Student: The target is pyrimidine/purine nucleoside phosphorylase from Geotalea uraniireducens.

Target sequence: MSEFKNVTIIREANVYFNGGVTSRTIIFDSGCKKTLGVMMPGDYEFNTGSAELMEILSGDLDVLLPGADSWQTIKGGESFDVPANAAFKLKVKSLTDYCCSFLD

Starting minibinder: GYYFSREVLEEVIKFLEELAKEVEGDPELKKLVENYIKDLKQVQNANAMAHVLEQFFEAVARILRRRLQ

This is the structural model for those sequences.
């Protein structure tokens, strides 16, 4: 079981794709940010500013990363990195619980 | 939180569409602006719009810092 302690939580959700992707922003004392969220089954595309670490806490999805020739399957307990200033596509196959970390 | 209206979102998208025209001669910036217009069309509330705009400005800043090297 994992937890974040002594954090600031932005109370309002981030809502995308008519509710298909949602999250809440977590701000650490260091100023670093993460989002905790849920993705419903569906196809999504996102752009990055900073590079991101996507940790899949539970769920099942395929991701197409920048420059990749093929989709990669990611399941609960696994993660993937997305470069800064890039786009990635997701095929979410089951309800997915995730944590996104914004890297420098 | 912000009051979110479709009118505010439409104005932000229009601003970025005009920006895309102004940077037509800069393929990297034009593509960046176009990608973020696509992302903005999928937000459903003010907080998500603000997050996407924050990412957009970070992405622009990364390009500009690289060019100043």
């Amino acid at each position: 079981m994992s937890e974040f302690k002594n954090v600031t939580i932005i109370r309002e959700a981030n809502v995308y794709f008519n509710g298909g992707v949602t999250s809440r922003t977590i701000i650490f004392d260091s100023g670093c940010k993460k989002t905790l969220g849920v993705m419903m089954p569906g196809d999504y595309e996102f752009n990055t500013g900073s590079a991101e670490l996507m940790e899949i806490l539970s769920g099942d999805l395929d991701v197409l990363l920048p420059g990749a020739d093929s989709w990669q399957t990611i399941k609960g307990g696994e993660s993937f990195d997305v470069p800064a200033n890039a786009a990635f596509k997701l095929k979410v196959k089951s309800l997915t619980d995730y944590c996104c970390s914004f890297l420098d | 939180g912000y009051y979110f209206s479709r009118e505010v979102l439409e104005e932000v998208i229009k601003f970025l569409e005009e920006l895309a025209k102004e940077v037509e001669g800069d393929p990297e910036l034009k593509k960046l602006v176009e990608n973020y217009i696509k992302d903005l069309k999928q937000v459903q509330n003010a907080n998500a719009m603000a997050h996407v705009l924050e990412q957009f400005f970070e992405a622009v800043a990364r390009i500009l810092r690289r060019r100043l090297q």

Tutor: All structures and binding effects here are computed estimates, untested by experiment.

Student: Categorise D39F+Q44I+V52M: affinity-enhancing, affinity-reducing, or affinity-neutral.

Tutor: Strongly affinity-reducing, by prediction. Originally, binder Asp39 hydrogen-bonds to target Asn47, binder Gln44 pairs backbones with target Val15, and binder Val52 grazes target Tyr16. The mutant has no reliable pose, so no single swap can be blamed.

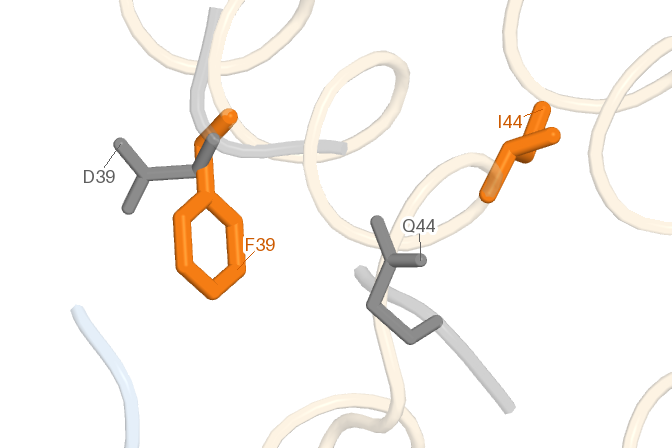
Q44I and D39F, with the old binder overlaid on the new pose, old side chains gray and new ones orange; target residues, otherwise blue, are too distant to draw. Only one of the repeated predictions is pictured each time, with dashes for its possible hydrogen bonds; the description keeps to bonds found in a majority of the models.

Student: Does N47R+A48G+H51D lose or gain affinity relative to the starting design?

Tutor: It loses predicted affinity. Binder Arg47 spreads over target Ile10, Glu12, Ala13 and Asn14, while binder Asp51 trades target Phe102 for bonds to Tyr16 and Lys33. However, glycine removes the binder's Ala48 methyl from target Asn14, Val15 and Tyr16 and may loosen helix 3, perhaps outweighing those gains.

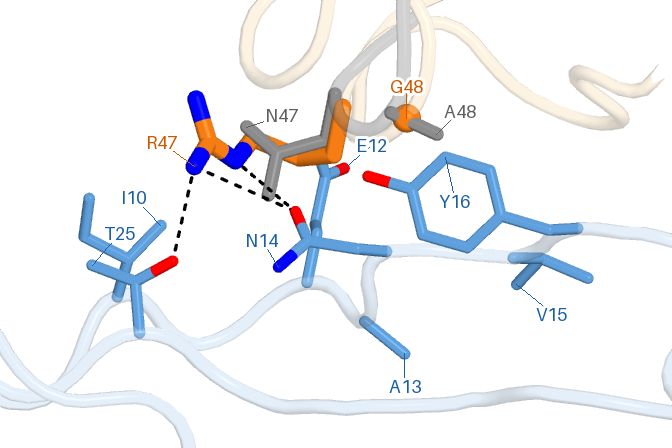
N47R and A48G beside target Ile10, Glu12 through Tyr16, and Thr25.

Student: Is N35Q+Q42Y a tighter or a looser binder than the start?

Tutor: Neither; modelled affinity is about the same, so the start stays. Binder Gln35 still touches target Asn47, though a backbone hydrogen bond goes. Binder Tyr42 keeps glutamine's backbone pairing with target Phe17, which probably depends little on the side chain.

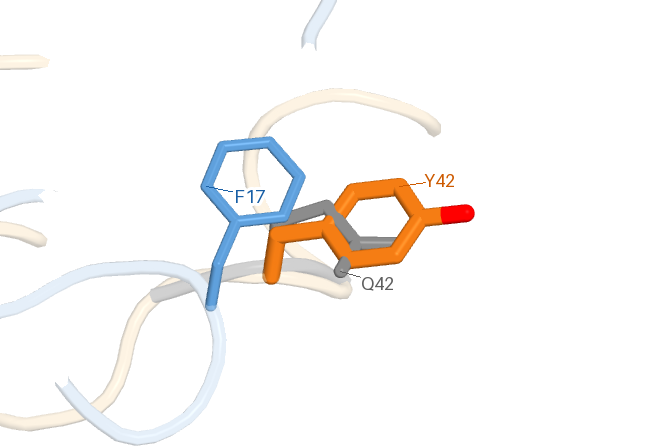
Q42Y beside target Phe17.

Student: How would you categorise Y36H+D39N?

Tutor: Affinity-enhancing in the predictions, making it the best design so far. Binder His36 gives up tyrosine's hydrogen bonds to the backbone of target Thr48 and Gly49, while binder Asn39 keeps aspartate's bonds to target Asn47. Binder Glu28 and Lys31 now reach target Asn85, as some helix 3 contacts fade. Removing a negative charge near target Glu45 may help, but neither swap is tested alone.

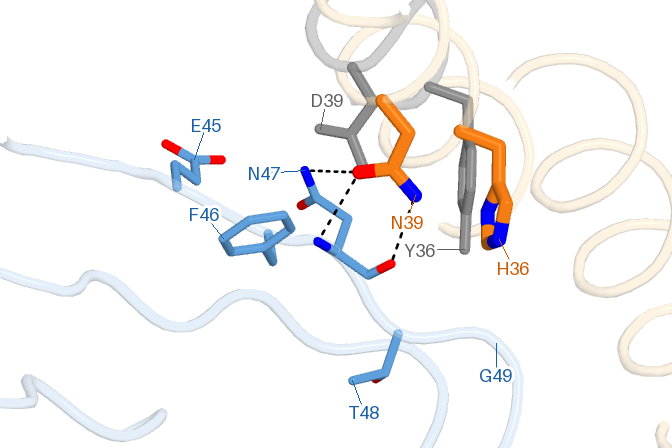
D39N and Y36H beside target Glu45 through Gly49.

Student: With those swaps kept, does N47R+H51D lose or gain affinity?

Tutor: Neither gain nor loss is predicted, and it is set aside. Binder Arg47 exchanges hydrogen bonds to target Glu12 and Asn14 for broader packing. Binder Asp51 leaves target Phe102 and hydrogen-bonds to Tyr16. The trades seem to balance, casting suspicion on A48G earlier, although the background differs.

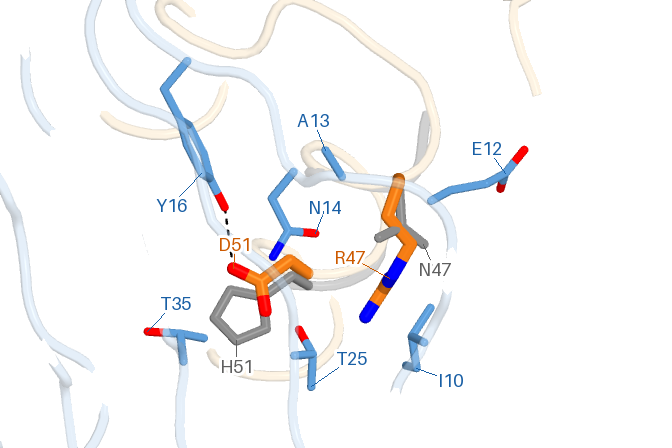
N47R and H51D with target residues including Ile10, Glu12, Asn14 and Tyr16.

Student: Is K14R+V33T tighter or looser than the best design so far?

Tutor: Neither; computed affinity roughly matches, so neither swap is kept. These binder positions have no lasting target contact before or after. Binder Arg62 picks up target Asp104, without evident benefit.

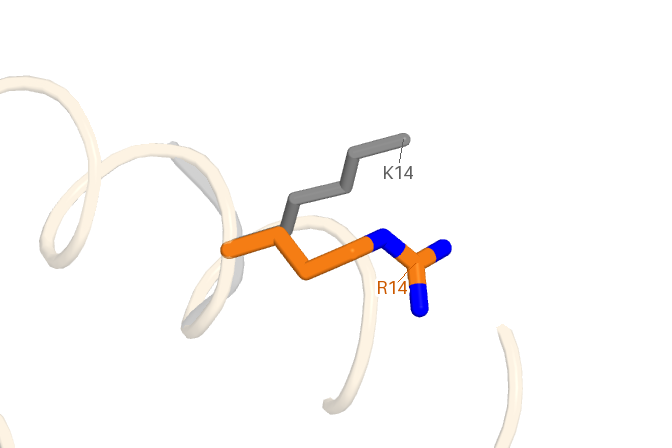
K14R, with no target residue near enough to draw.

Student: Which category fits L32T+K38H+E54Y?

Tutor: Affinity-reducing, by a large predicted margin. Binder Thr32 hydrogen-bonds to target Asn85 but lacks leucine's packing, and binder Glu28 and Lys31 lose contacts there too. Binder Tyr54 merely rests against target Lys33, where glutamate makes a salt bridge. Binder His38 gains contact with target Glu45 and Asn47, apparently too little to compensate.

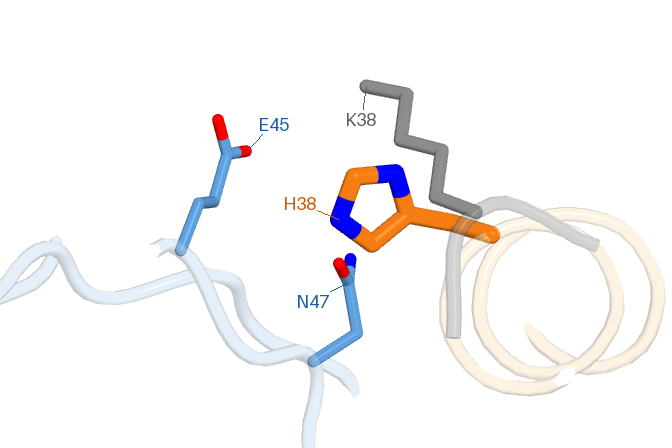
K38H beside target Glu45 and Asn47.

Student: Does N47R+A48G+V52L lose or gain affinity?

Tutor: It loses affinity in the model. Binder Arg47 again covers more surface, and the longer Leu52 reaches target Tyr16. Yet binder Gly48 only skims target Asn14 and Tyr16, where alanine sits snugly. Extra packing nearby may be no substitute for that methyl group.

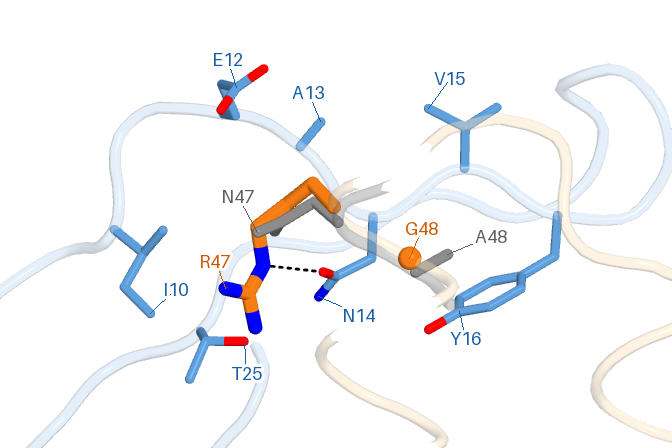
N47R and A48G with target Ile10, Glu12 through Tyr16, and Thr25.

Student: Is H36Y+N39Q tighter or looser?

Tutor: Neither, by prediction, so binder His36 and Asn39 stay. The restored tyrosine bonds to the backbone of target Thr48, and binder Gln39 keeps the bonds to target Asn47 while reaching Phe46. Meanwhile binder Glu28 and Lys31 release target Asn85, suggesting that helix 2 trades one foothold for another.

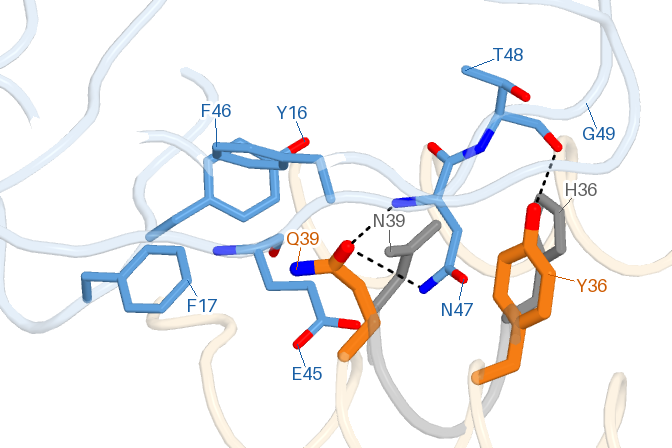
N39Q and H36Y with target Tyr16, Phe17 and Glu45 through Gly49.

Student: Categorise V43L+N45F.

Tutor: Sharply affinity-reducing, as computed. In the best design so far, binder Val43 lies against target Tyr16, and binder Asn45 hydrogen-bonds to the backbone of target Ala13 and Val15. Phenylalanine's side chain cannot make those bonds, and added bulk may crowd the loop, but the mutant's placement is too uncertain to tell.

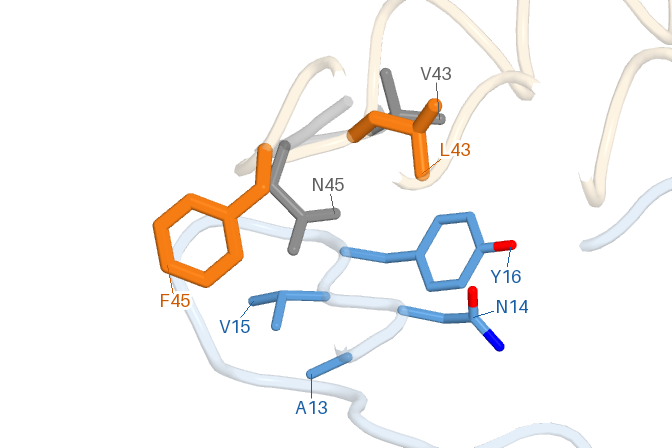
N45F and V43L beside target Ala13 through Tyr16.

Student: Does N39M+A48G lose or gain affinity?

Tutor: It is predicted to lose a great deal. Binder Met39 replaces hydrogen bonds to target Asn47 with packing against Tyr16, Phe46 and Asn47, while binder Gly48 again sheds alanine's close fit. Giving up both the polar anchor and the methyl may be too much, though their shares cannot be separated.

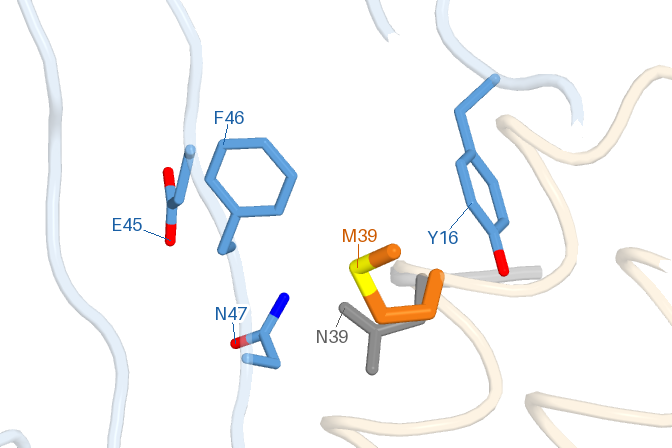
N39M among target Tyr16, Glu45, Phe46 and Asn47.

Student: Is Q44M+Q55V+R62H tighter or looser?

Tutor: Far looser in the predictions, with no dependable bound arrangement. Beforehand, binder Gln55 and Arg62 only brush the target, whereas Gln44 lies against target Val15, Tyr16 and Asn18. That makes Q44M a suspect, although valine at binder position 55 could also weaken the helix.

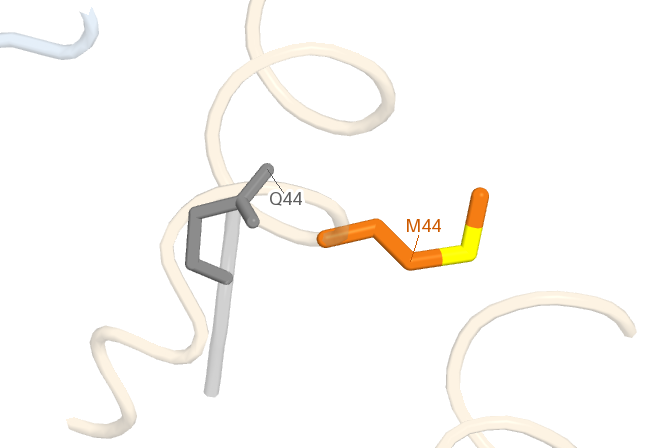
Q44M, with the old binder overlaid on the new pose and no target residue near enough to draw.

Student: How would you categorise Y2S+V33T?

Tutor: Slightly affinity-enhancing, by prediction, so it becomes the best design so far. Binder Ser2 grazes target Glu12, where tyrosine has no stable contact, and binder position 33 remains out of steady contact. The contacts don't explain this small gain.

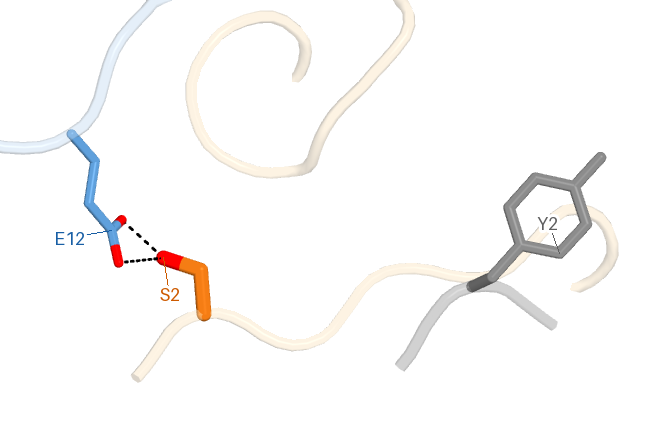
Y2S near target Glu12, with the old binder overlaid on the new pose.

Student: Building on that, does K31V+E54Y lose or gain affinity?

Tutor: It loses modelled affinity. Binder Val31 lacks lysine's reach and its hydrogen bond to the backbone of target Asn85. Binder Tyr54 again replaces the salt bridge to target Lys33 with simple packing. Either lost polar contact could account for the result.

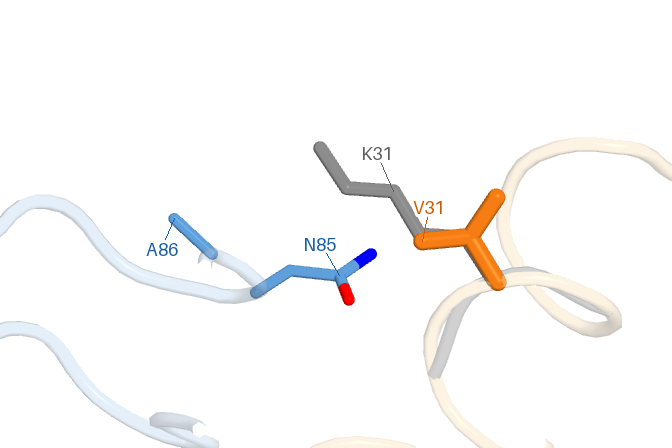
K31V beside target Asn85 and Ala86.

Student: Is K38H+N47Y tighter or looser?

Tutor: Much looser, as modelled. Binder Lys38 forms a salt bridge with target Glu45 in this background, which histidine loses despite bonding to target Asn47. The binder's own Asn47 hydrogen-bonds to target Glu12 and Asn14, whereas tyrosine only leans on Glu12. Both rings seem poor replacements for those polar pairings.

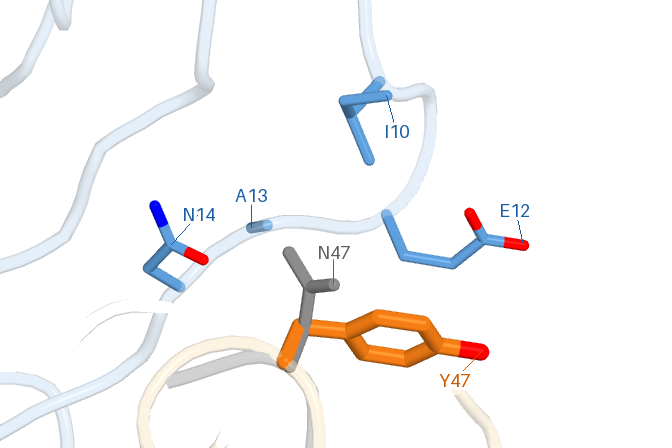
N47Y beside target Ile10, Glu12, Ala13 and Asn14.

Student: Which category fits S2Y+N39Q?

Tutor: Affinity-reducing, by prediction. Binder Tyr2 grazes target Val15 instead of Glu12. Binder Gln39 reaches target Phe46 and holds the backbone of Asn47, but loses the bond to its side chain. Binder Glu58 and Arg62 gain salt bridges without rescuing the mutant, so the contacts explain this only partly.

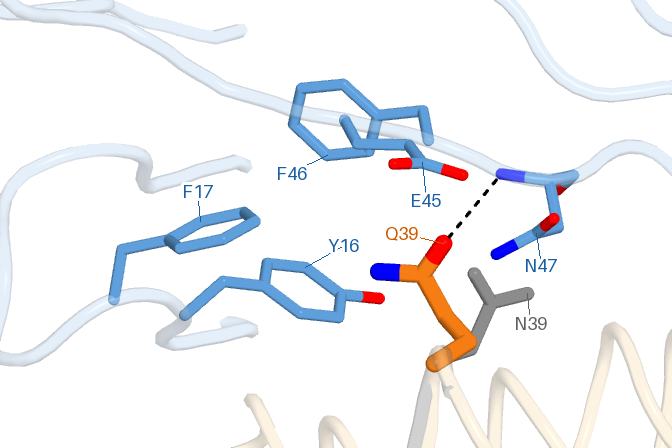
N39Q with target Tyr16, Phe17 and Glu45 through Asn47.

Student: Does N39M+N47R+H51D lose or gain affinity?

Tutor: It gains a little predicted affinity and becomes the best design so far. Binder Met39 trades hydrogen bonds for packing against target Tyr16, Phe46 and Asn47, and binder Arg47 extends to target Ile10 and Ala13. Binder Asp51 leaves target Phe102 to bond with Tyr16, while binder Glu58 pairs with target Lys33. Since N47R+H51D is neutral in an earlier background, flexible methionine against aromatic rings may tip the balance. Its poor showing alongside A48G suggests that it depends on the surrounding residues.

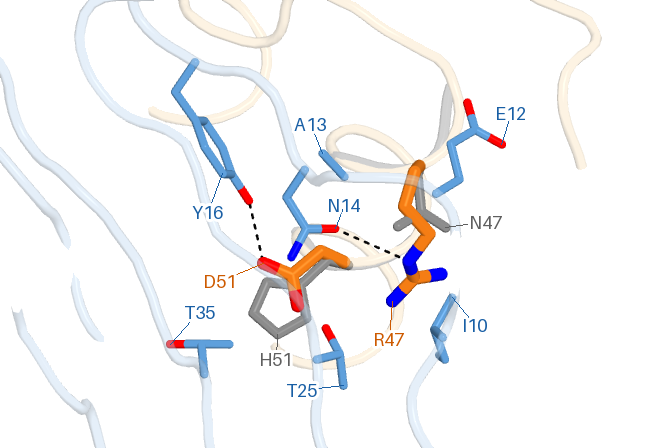
N47R and H51D near target residues including Ile10, Glu12, Asn14 and Tyr16.

Student: With those carried forward, is K38H+Q44S+R47Y tighter or looser?

Tutor: Looser, the model predicts, so it is not kept. Binder Tyr47 shrinks arginine's broad footprint to target Glu12 alone, and binder His38 scarcely reaches target Asn47, which lysine lies against. Binder Ser44 preserves backbone pairing with target Val15 and finds new hydrogen bonds, but loses packing against target Asn18. Reduced coverage is a plausible cause.

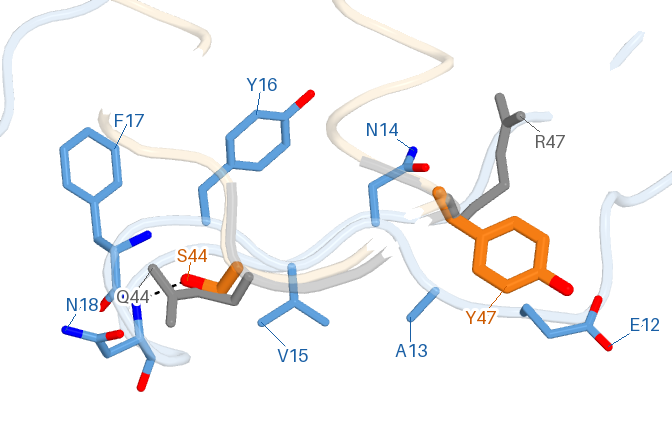
Q44S and R47Y beside target Glu12 through Asn18.

Student: Which design is best overall?

Tutor: The one carrying Y2S+V33T+Y36H+D39M+N47R+H51D relative to the start, which it far surpasses in predicted binding.

Final sequence: GSYFSREVLEEVIKFLEELAKEVEGDPELKKLTENHIKMLKQVQNARAMADVLEQFFEAVARILRRRLQ

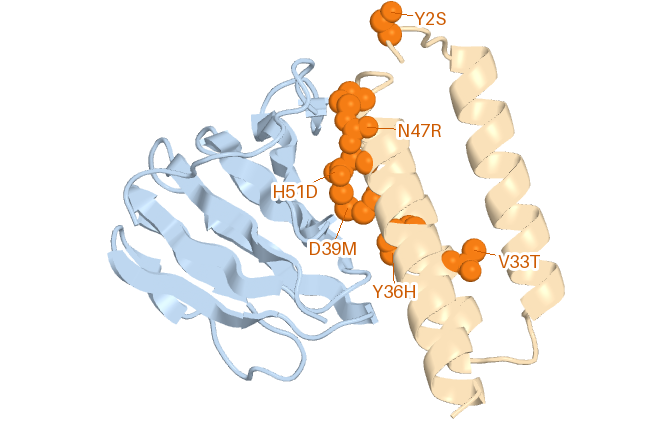
The final complex, with the target pale blue, the binder pale orange and side chains that differ from the start as orange spheres.

Student: What does this target want from a binder?

Tutor: The predictions favor a binder loop that follows the target's backbone from Ala13 to Phe17. Binder Gln42 and Gln44 pair through their backbones, Asn45 adds hydrogen bonds from its small amide, and Val43 rests on target Tyr16. Around that ring, they favor compact Ala48 and Val52, hydrogen-bonding Asp51, and a neutral side chain at binder position 39, either asparagine or, together with Arg47 and Asp51, methionine. Binder position 47 suits asparagine's hydrogen bonds or arginine's long reach. At the edges, binder Lys31 and Leu32 hold target Asn85, and acidic binder Glu54 and Glu58 meet target Lys33.

They disfavor binders with glycine at 48, tyrosine at 47 or 54, histidine at 38, a bulkier 43 and 45, or a replaced Gln44. Each of those swaps comes with others, so individual blame remains an inference.